User: What surface does this minibinder cover on its target, a bacterial AraC-type arabinose-binding/dimerisation domain-containing protein?

Target: MLVELGKYKNLSEKDISEILMKEGFKRVYVWEDYPGSYYPEHSHEFYSAHIVLEGEIKIKTSEGEFVFRKGDRFDVEKGEIHSAKIGPKGCRYIVGEK

Starting binder: GKTIEELVEEAREAMKAAIAEAAERGLFEAPEDDPSEEARLAQIRLQFPLIAQRVRAEAEERLESDDPDDIIEYFNRLAEVIQELFREYVASQ

In silico complex, binder last:
């Protein structure tokens, strides 16, 4: 799992979306999850990037448990098993899929 | 060609149909050994993104613009539609 902490803290949503598109992500959108939402262990058939805009999200993988906040990025590889728990204030983030 | 609004409405109908099909096939049902409301919501959250990703991939094929602003607008409008349908489905359970 690729991780970049704080790199996007001072960028606008549009700037971040354009960065992801230049990296080759073809579907780029904002997603917002309700406080306390839980996503059980799963994987995807695609590579995805996630950049946190507001709130926090906890991701658990075979490598450990990570908490991401505003300006943090985490990418999930095709087939990478993970679960997610949304923080008490929700989480709003940009997703890129390819 | 179709406008972004027309394409979004087509994707809305496709998503509604996909949700109905998944529900009919039992994909949102809680595990047999844990029939709790929390487990049922977790199952919906497991399946819904998979359905949504399929709908987004199909919607991408229909967009004929290469303009980054159009692409960003399109998928953000799709995300709004999908989140609305997700909320409505959860509320109906």
């Amino acid at each position: 799992m690729l991780v970049e902490l704080g790199k996007y803290k001072n960028l606008s949503e549009k700037d971040i979306s354009e960065i992801l598109m230049k990296e080759g992500f073809k579907r780029v959108y904002v997603w917002e999850d309700y406080p306390g939402s839980y996503y059980p262990e799963h994987s995807h058939e695609f590579y995805s990037a996630h950049i946190v805009l507001e709130g926090e999200i906890k991701i658990k993988t075979s490598e450990g448990e990570f908490v991401f906040r505003k300006g943090d990025r985490f990418d999930v590889e095709k087939g990478e098993i993970h679960s997610a728990k949304i923080g008490p204030k929700g989480c709003r983030y940009i997703v890129g899929e390819k | 060609g179709k406008t972004i609004e027309e394409l979004v409405e087509e994707a809305r109908e496709a998503m509604k149909a996909a949700i109905a099909e998944a529900a009919e096939r039992g994909l949102f049902e809680a595990p047999e050994d844990d029939p709790s409301e929390e487990a049922r919501l977790a199952q919906i959250r497991l399946q819904f993104p998979l359905i949504a990703q399929r709908v987004r991939a199909e919607a991408e094929e229909r967009l004929e613009s290469d303009d980054p602003d159009d692409i960003i607008e399109y998928f953000n409008r799709l995300a709004e539609v999908i989140q609305e349908l997700f909320r409505e489905y959860v509320a109906s359970q």

Expert: It covers a target strand carrying Arg27, Tyr29 and Trp31, a helix carrying Met21, and the stretch from Tyr34 to Phe46. The binder lays its second and third helices across them. Every structure and binding outcome here is predicted, not measured.

User: Would the R45K/I72V candidate bind less well than the starting binder?

Expert: Yes, it is predicted to bind less well. In the binder's second helix, Lys45 keeps target Tyr39 but loses Ser37. In the third, the smaller Val72 only grazes target Ser17 and Met21, where isoleucine packs. Either loss may matter, and the start remains the current lead.

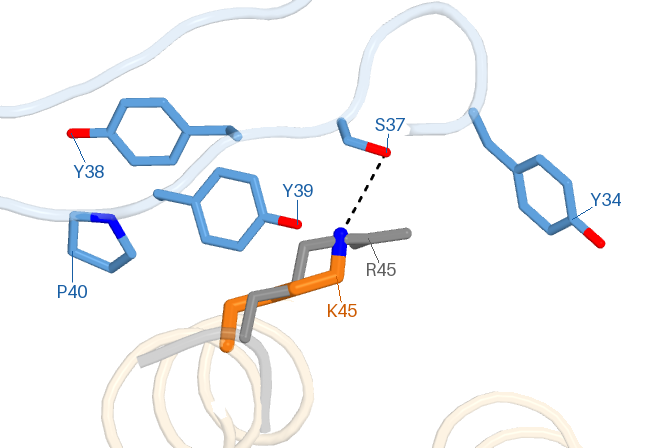
R45K near target Ser37 and Tyr39, with the old side chain gray, the new one orange and target residues blue. Dashes in these pictures mark polar contacts in a single prediction; the text counts only contacts that most of the models share.

User: Would L27A/P68E hurt how the binder sticks?

Expert: No, it is predicted to help. Binder loop position 27 makes no lasting contact either way. In the third helix, Glu68 keeps proline's contact with target Met21 and adds packing against Glu18, despite their like charges. Neither substitution can be credited alone, and both enter the current lead.

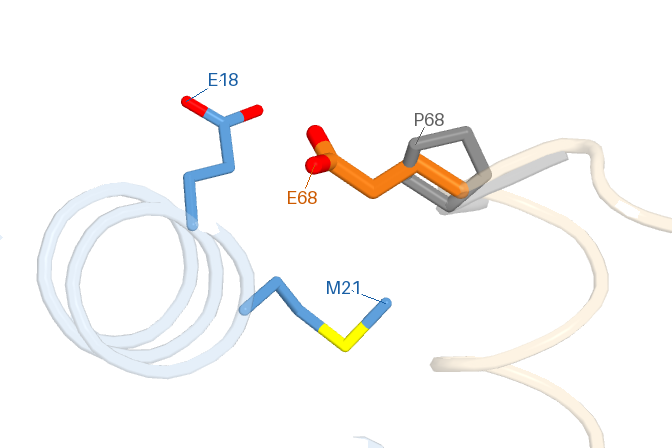
P68E beside target Glu18 and Met21.

User: Is R45V/N76V a weaker or stronger partner?

Expert: Far weaker in the prediction, with no reliable placement. In the current lead, Arg45 hydrogen-bonds to target Ser37, and third-helix Asn76 to the backbone of target Val30. Valine side chains can make neither bond, which may contribute.

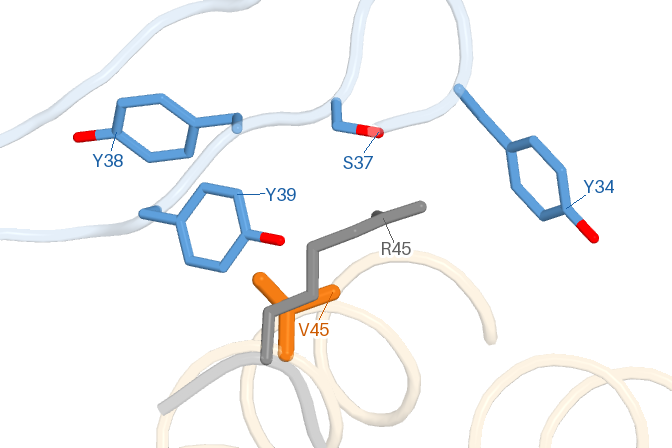
R45V overlaid on the lead's pose, near target Ser37 and Tyr39.

User: Is E68D/Q83W worth synthesizing for tighter binding?

Expert: No, predicted binding is much worse, and the docking is uncertain. Aspartate shortens the side chain reaching target Met21. Tryptophan replaces third-helix Gln83, which lies against target Trp31 and hydrogen-bonds to the Glu32 backbone, so the large ring may fit poorly.

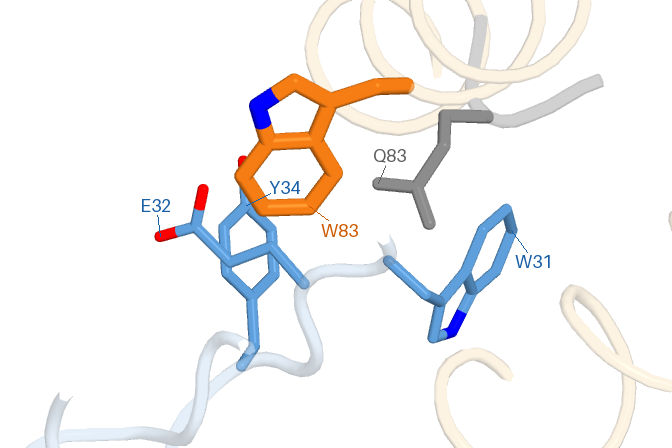
Q83W beside target Trp31, Glu32 and Tyr34.

User: Is F75D/I82F enhancing, neutral or detrimental for affinity?

Expert: Strongly detrimental, as modelled. On the third helix, Phe75 rests against target Lys26 and Arg27. Aspartate gains a backbone hydrogen bond to target Val28 but loses Lys26, while Phe82 only brushes target Trp31, where isoleucine packs. Binder Glu60 also loses its salt bridge to target Arg27. These losses plausibly outweigh the new bond.

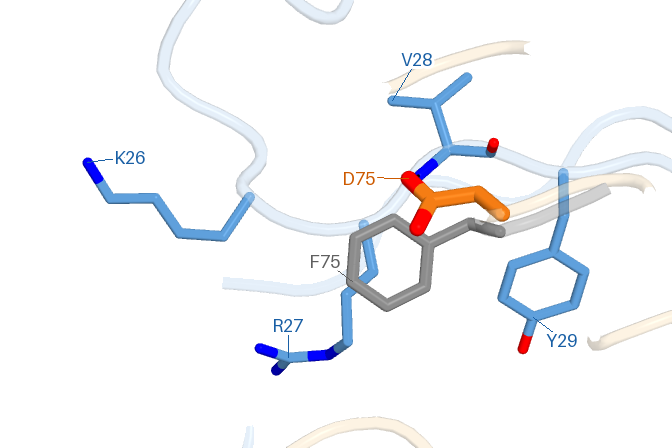
F75D beside target Lys26, Arg27 and Val28.

User: Would Q53M/F75E bind less well than the current lead?

Expert: Yes, far less well by prediction, with no convincing bound arrangement. Methionine replaces second-helix Gln53, which touches target Phe46. Glutamate removes the Phe75 ring, which probably suits the hydrocarbon stems of target Lys26 and Arg27 better than an acid does.

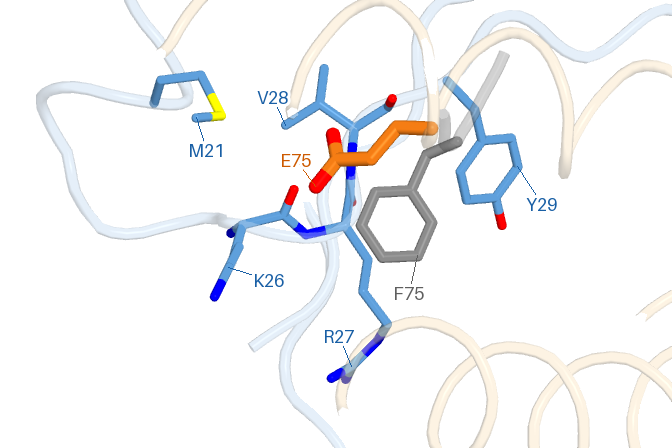
F75E overlaid on the lead's pose, near target Lys26 and Arg27.

User: Would R45E/N76H hurt binding?

Expert: Yes, it's predicted to hurt badly, leaving no dependable complex. Glutamate shortens the side chain beside target Ser37 and Tyr39 and reverses its charge. Histidine may be unable to reproduce asparagine's bond to the target Val30 backbone.

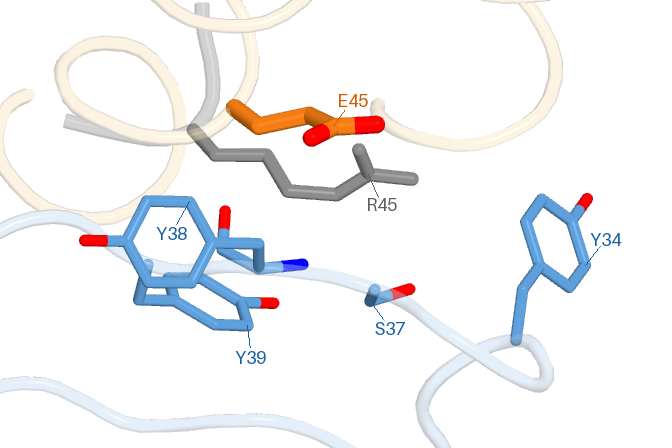
R45E overlaid on the lead's pose, near target Ser37 and Tyr39.

User: Does R45H/Q83M make a weaker or stronger partner?

Expert: Apparently neither: predicted binding is about the same, so the current lead stays. His45 trades a hydrogen bond with target Ser37 for one with Tyr34, and packs among Tyr34, Tyr38 and Tyr39. Met83 loses the backbone bond to target Glu32 but lies against it and Trp31. Gains and losses may roughly cancel.

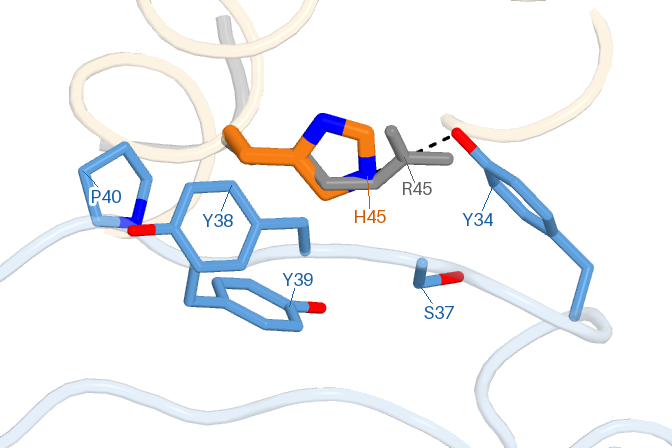
R45H among target Tyr34, Tyr38 and Tyr39.

User: Is R45V/R56Q/Q83Y worth making for a tighter grip?

Expert: No, it is expected to bind far worse, and its placement is unresolved. In the lead, second-helix Arg56 packs against and hydrogen-bonds to target Tyr29, and forms a salt bridge with Glu97. Glutamine lacks that charge, but hydrogen-bonding side chains at binder positions 45 and 83 change too, so the cause is unclear.

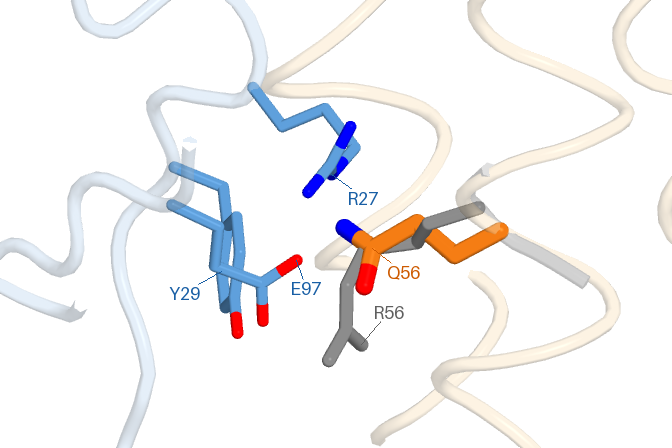
R56Q overlaid on the lead's pose, near target Tyr29 and Glu97.

User: How would you classify the effect of R45F/R56E/Q83M on affinity?

Expert: Severely detrimental in the model, with no trustworthy pose. Glu56 could repel target Glu97, and Phe45 cannot hydrogen-bond to target Ser37. Met83 also appears in a neutral candidate, making it a less likely cause.

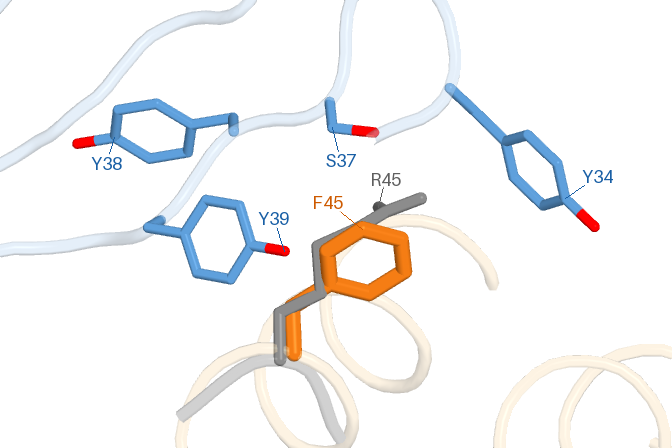
R45F overlaid on the lead's pose, near target Tyr34, Ser37 and Tyr39.

User: Would D69F/I82T/Q83I bind less well?

Expert: Yes, much less well in the prediction, which settles on no clear complex. Phenylalanine removes the charge that pairs third-helix Asp69 with target Lys14. Thr82 offers target Trp31 less nonpolar surface, and Ile83 cannot supply glutamine's hydrogen bond. Any of these could contribute.

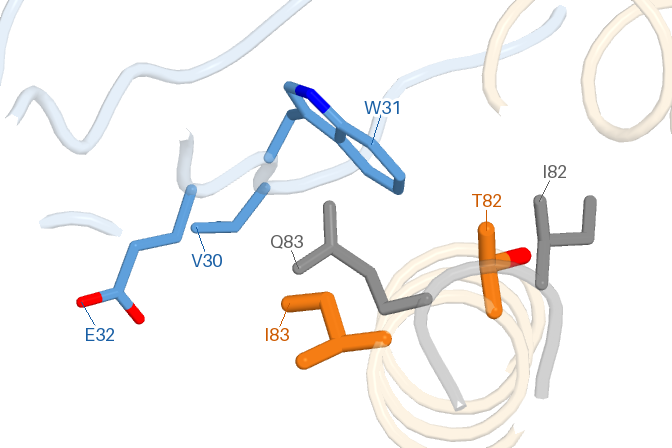
Q83I and I82T beside target Trp31 and Glu32.

User: Would Q53H/R56W hurt the binder's hold?

Expert: Yes, a large loss is predicted. His53 keeps target Phe46 and gains a hydrogen bond to Glu97. Trp56 lies against target Arg27 and Tyr29, but lacks arginine's hydrogen bond and salt bridge. The bulky ring may be a poor exchange, though the contacts don't fully explain the drop.

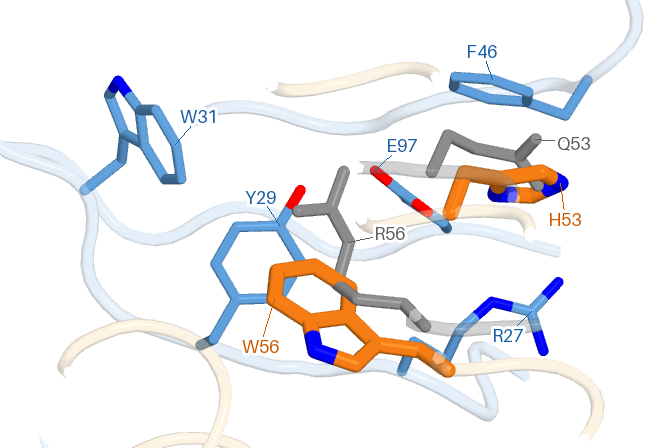
R56W and Q53H near target Tyr29, Phe46 and Glu97.

User: Is R45D/I72L a weaker or stronger partner?

Expert: Much weaker, the prediction suggests. Asp45 retains target Tyr39 but loses Ser37, and Leu72 exchanges target Met21 for Val28. Binder Gln53 also loses target Phe46. Isoleucine's shape may suit position 72, but both candidates replacing it also alter position 45.

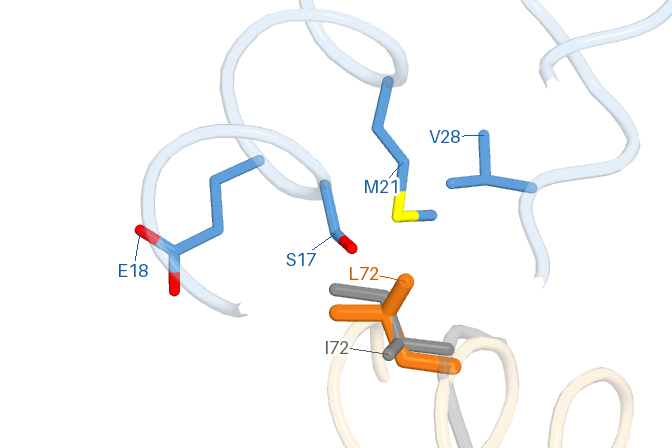
I72L among target Ser17, Met21 and Val28.

User: Is E68W/Q83N worth synthesizing to improve binding?

Expert: No, computed binding is far poorer, without a credible docking. Tryptophan puts a large ring beside target Glu18 and Met21. Asparagine keeps glutamine's amide on a shorter arm, perhaps too short to pack well against target Trp31.

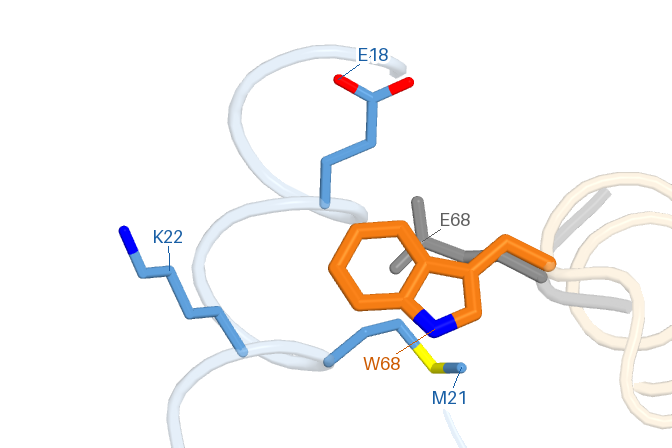
E68W overlaid on the lead's pose, near target Glu18, Met21 and Lys22.

User: Is E60D/N76H enhancing, neutral or detrimental?

Expert: Highly detrimental to predicted affinity. Second-helix Asp60 keeps the salt bridge to target Arg27 but loses Lys26. His76 touches target Val30, yet gives up asparagine's backbone bond there and its packing against Tyr29. Binder Gln83 picks up a bond to that backbone, apparently without compensating.

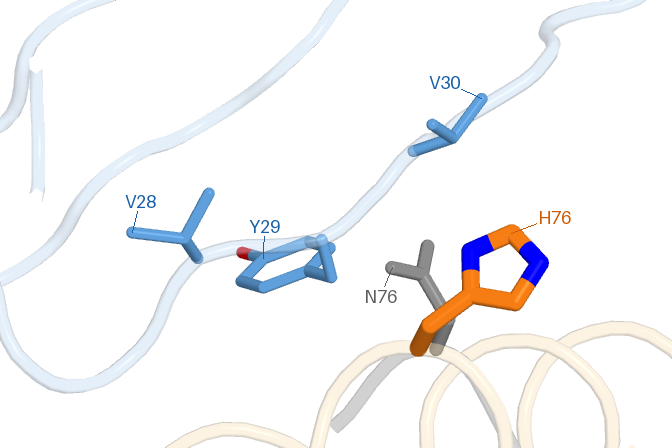
N76H beside target Tyr29 and Val30.

User: Would L50K/I71T bind less well than the current lead?

Expert: No, it is predicted to bind better, and both substitutions carry forward. Second-helix position 50 has no persistent target contact as leucine or lysine, and third-helix Thr71 rests against target Met21 as isoleucine does. The contacts don't explain this gain.

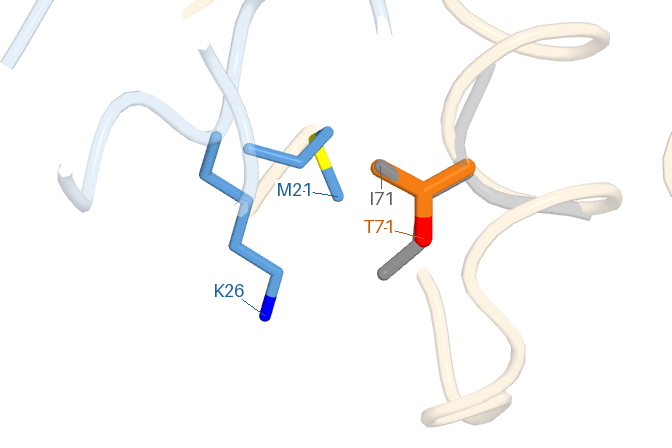
I71T beside target Met21 and Lys26.

User: Would R56T/T71I hurt binding?

Expert: Yes, it's predicted to hurt greatly. Thr56 loses target Tyr29 and Glu97 and merely skims Arg27. The restored Ile71 still meets target Met21, while binder Glu60 and Phe75 lose target Lys26. Removing arginine's contacts with nothing replacing them may be costly, though the reversion could contribute.

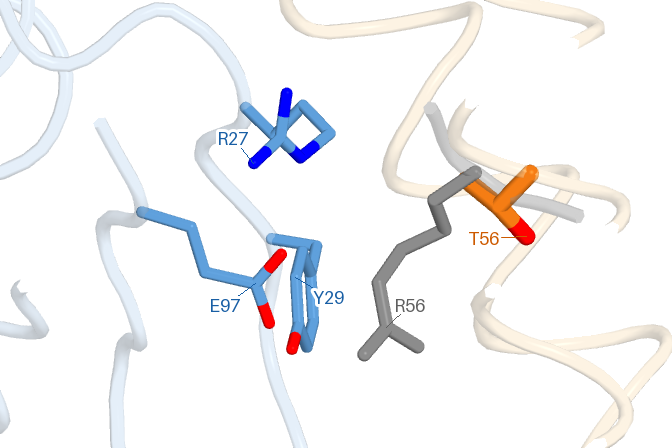
R56T near target Arg27, Tyr29 and Glu97.

User: Is P49K/A52H/R56S a weaker or stronger partner?

Expert: Stronger, by prediction, and it becomes the current lead. All three sit in the second helix. Ser56 loses target Tyr29 and Glu97, but His52 packs against target Tyr29 and Trp31, where alanine has no steady contact. Lys49 turns proline's glancing touch on target Tyr39 into packing and hydrogen-bonds to His42. Binder Lys50 gains a hydrogen bond to the target Ser43 backbone, and binder Gln53 one to target His44. Together these plausibly outweigh losing arginine, and removing proline may also steady the helix.

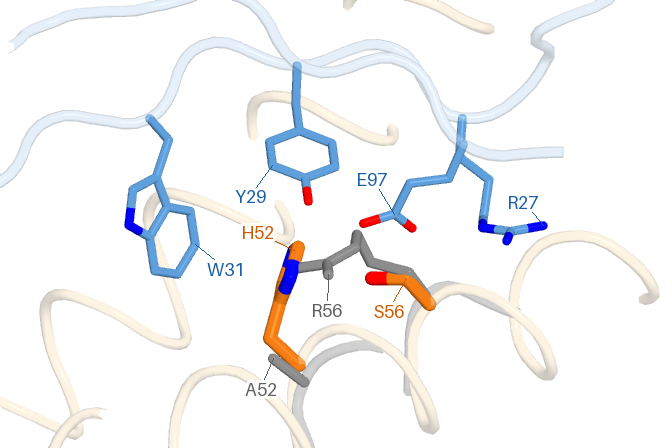
R56S and A52H near target Arg27, Tyr29, Trp31 and Glu97.

User: Which candidate is best overall?

Expert: The one carrying L27A/P49K/L50K/A52H/R56S/P68E/I71T. It is predicted to bind far better than the start, with a confidently modelled interface.

Final binder: GKTIEELVEEAREAMKAAIAEAAERGAFEAPEDDPSEEARLAQIRLQFKKIHQRVSAEAEERLESDDEDDTIEYFNRLAEVIQELFREYVASQ

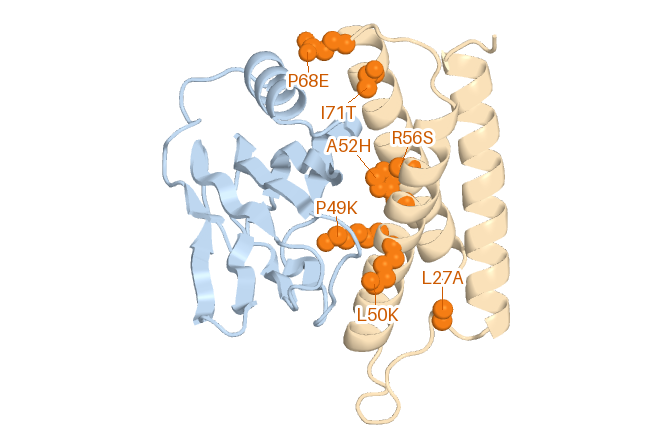
The whole final complex, with the target pale blue, the binder pale orange and side chains that differ from the start as orange spheres.

User: What does this target want from a binder?

Expert: On the binder's third helix, the predictions favor nonpolar packing: Ile72 against target Met21, Phe75 along target Lys26 and Arg27, and Ala79 and Ile82 against target Trp31. Around these, the amides of Asn76 and Gln83 bond to the target backbone, Asp69 pairs with target Lys14, and Glu68 and Thr71 meet target Met21.

On the second helix, they favor side chains that combine packing with polar contacts: Arg45, Lys49 and Gln53 along the target's Ser37 to Phe46 stretch, supported by Lys50, and Glu60 paired with target Arg27. Target Tyr29 seems to need a partner from this helix, either Arg56 or the ring of His52. Histidine at binder position 45 with methionine at 83 appears tolerated.

The predictions disfavor candidates with acids at binder positions 45 or 75, aromatic or shorter side chains at 83, replacements for Asn76, or loss of Arg56 without compensating contacts. Because the substitutions come in groups, each single-position preference remains an inference.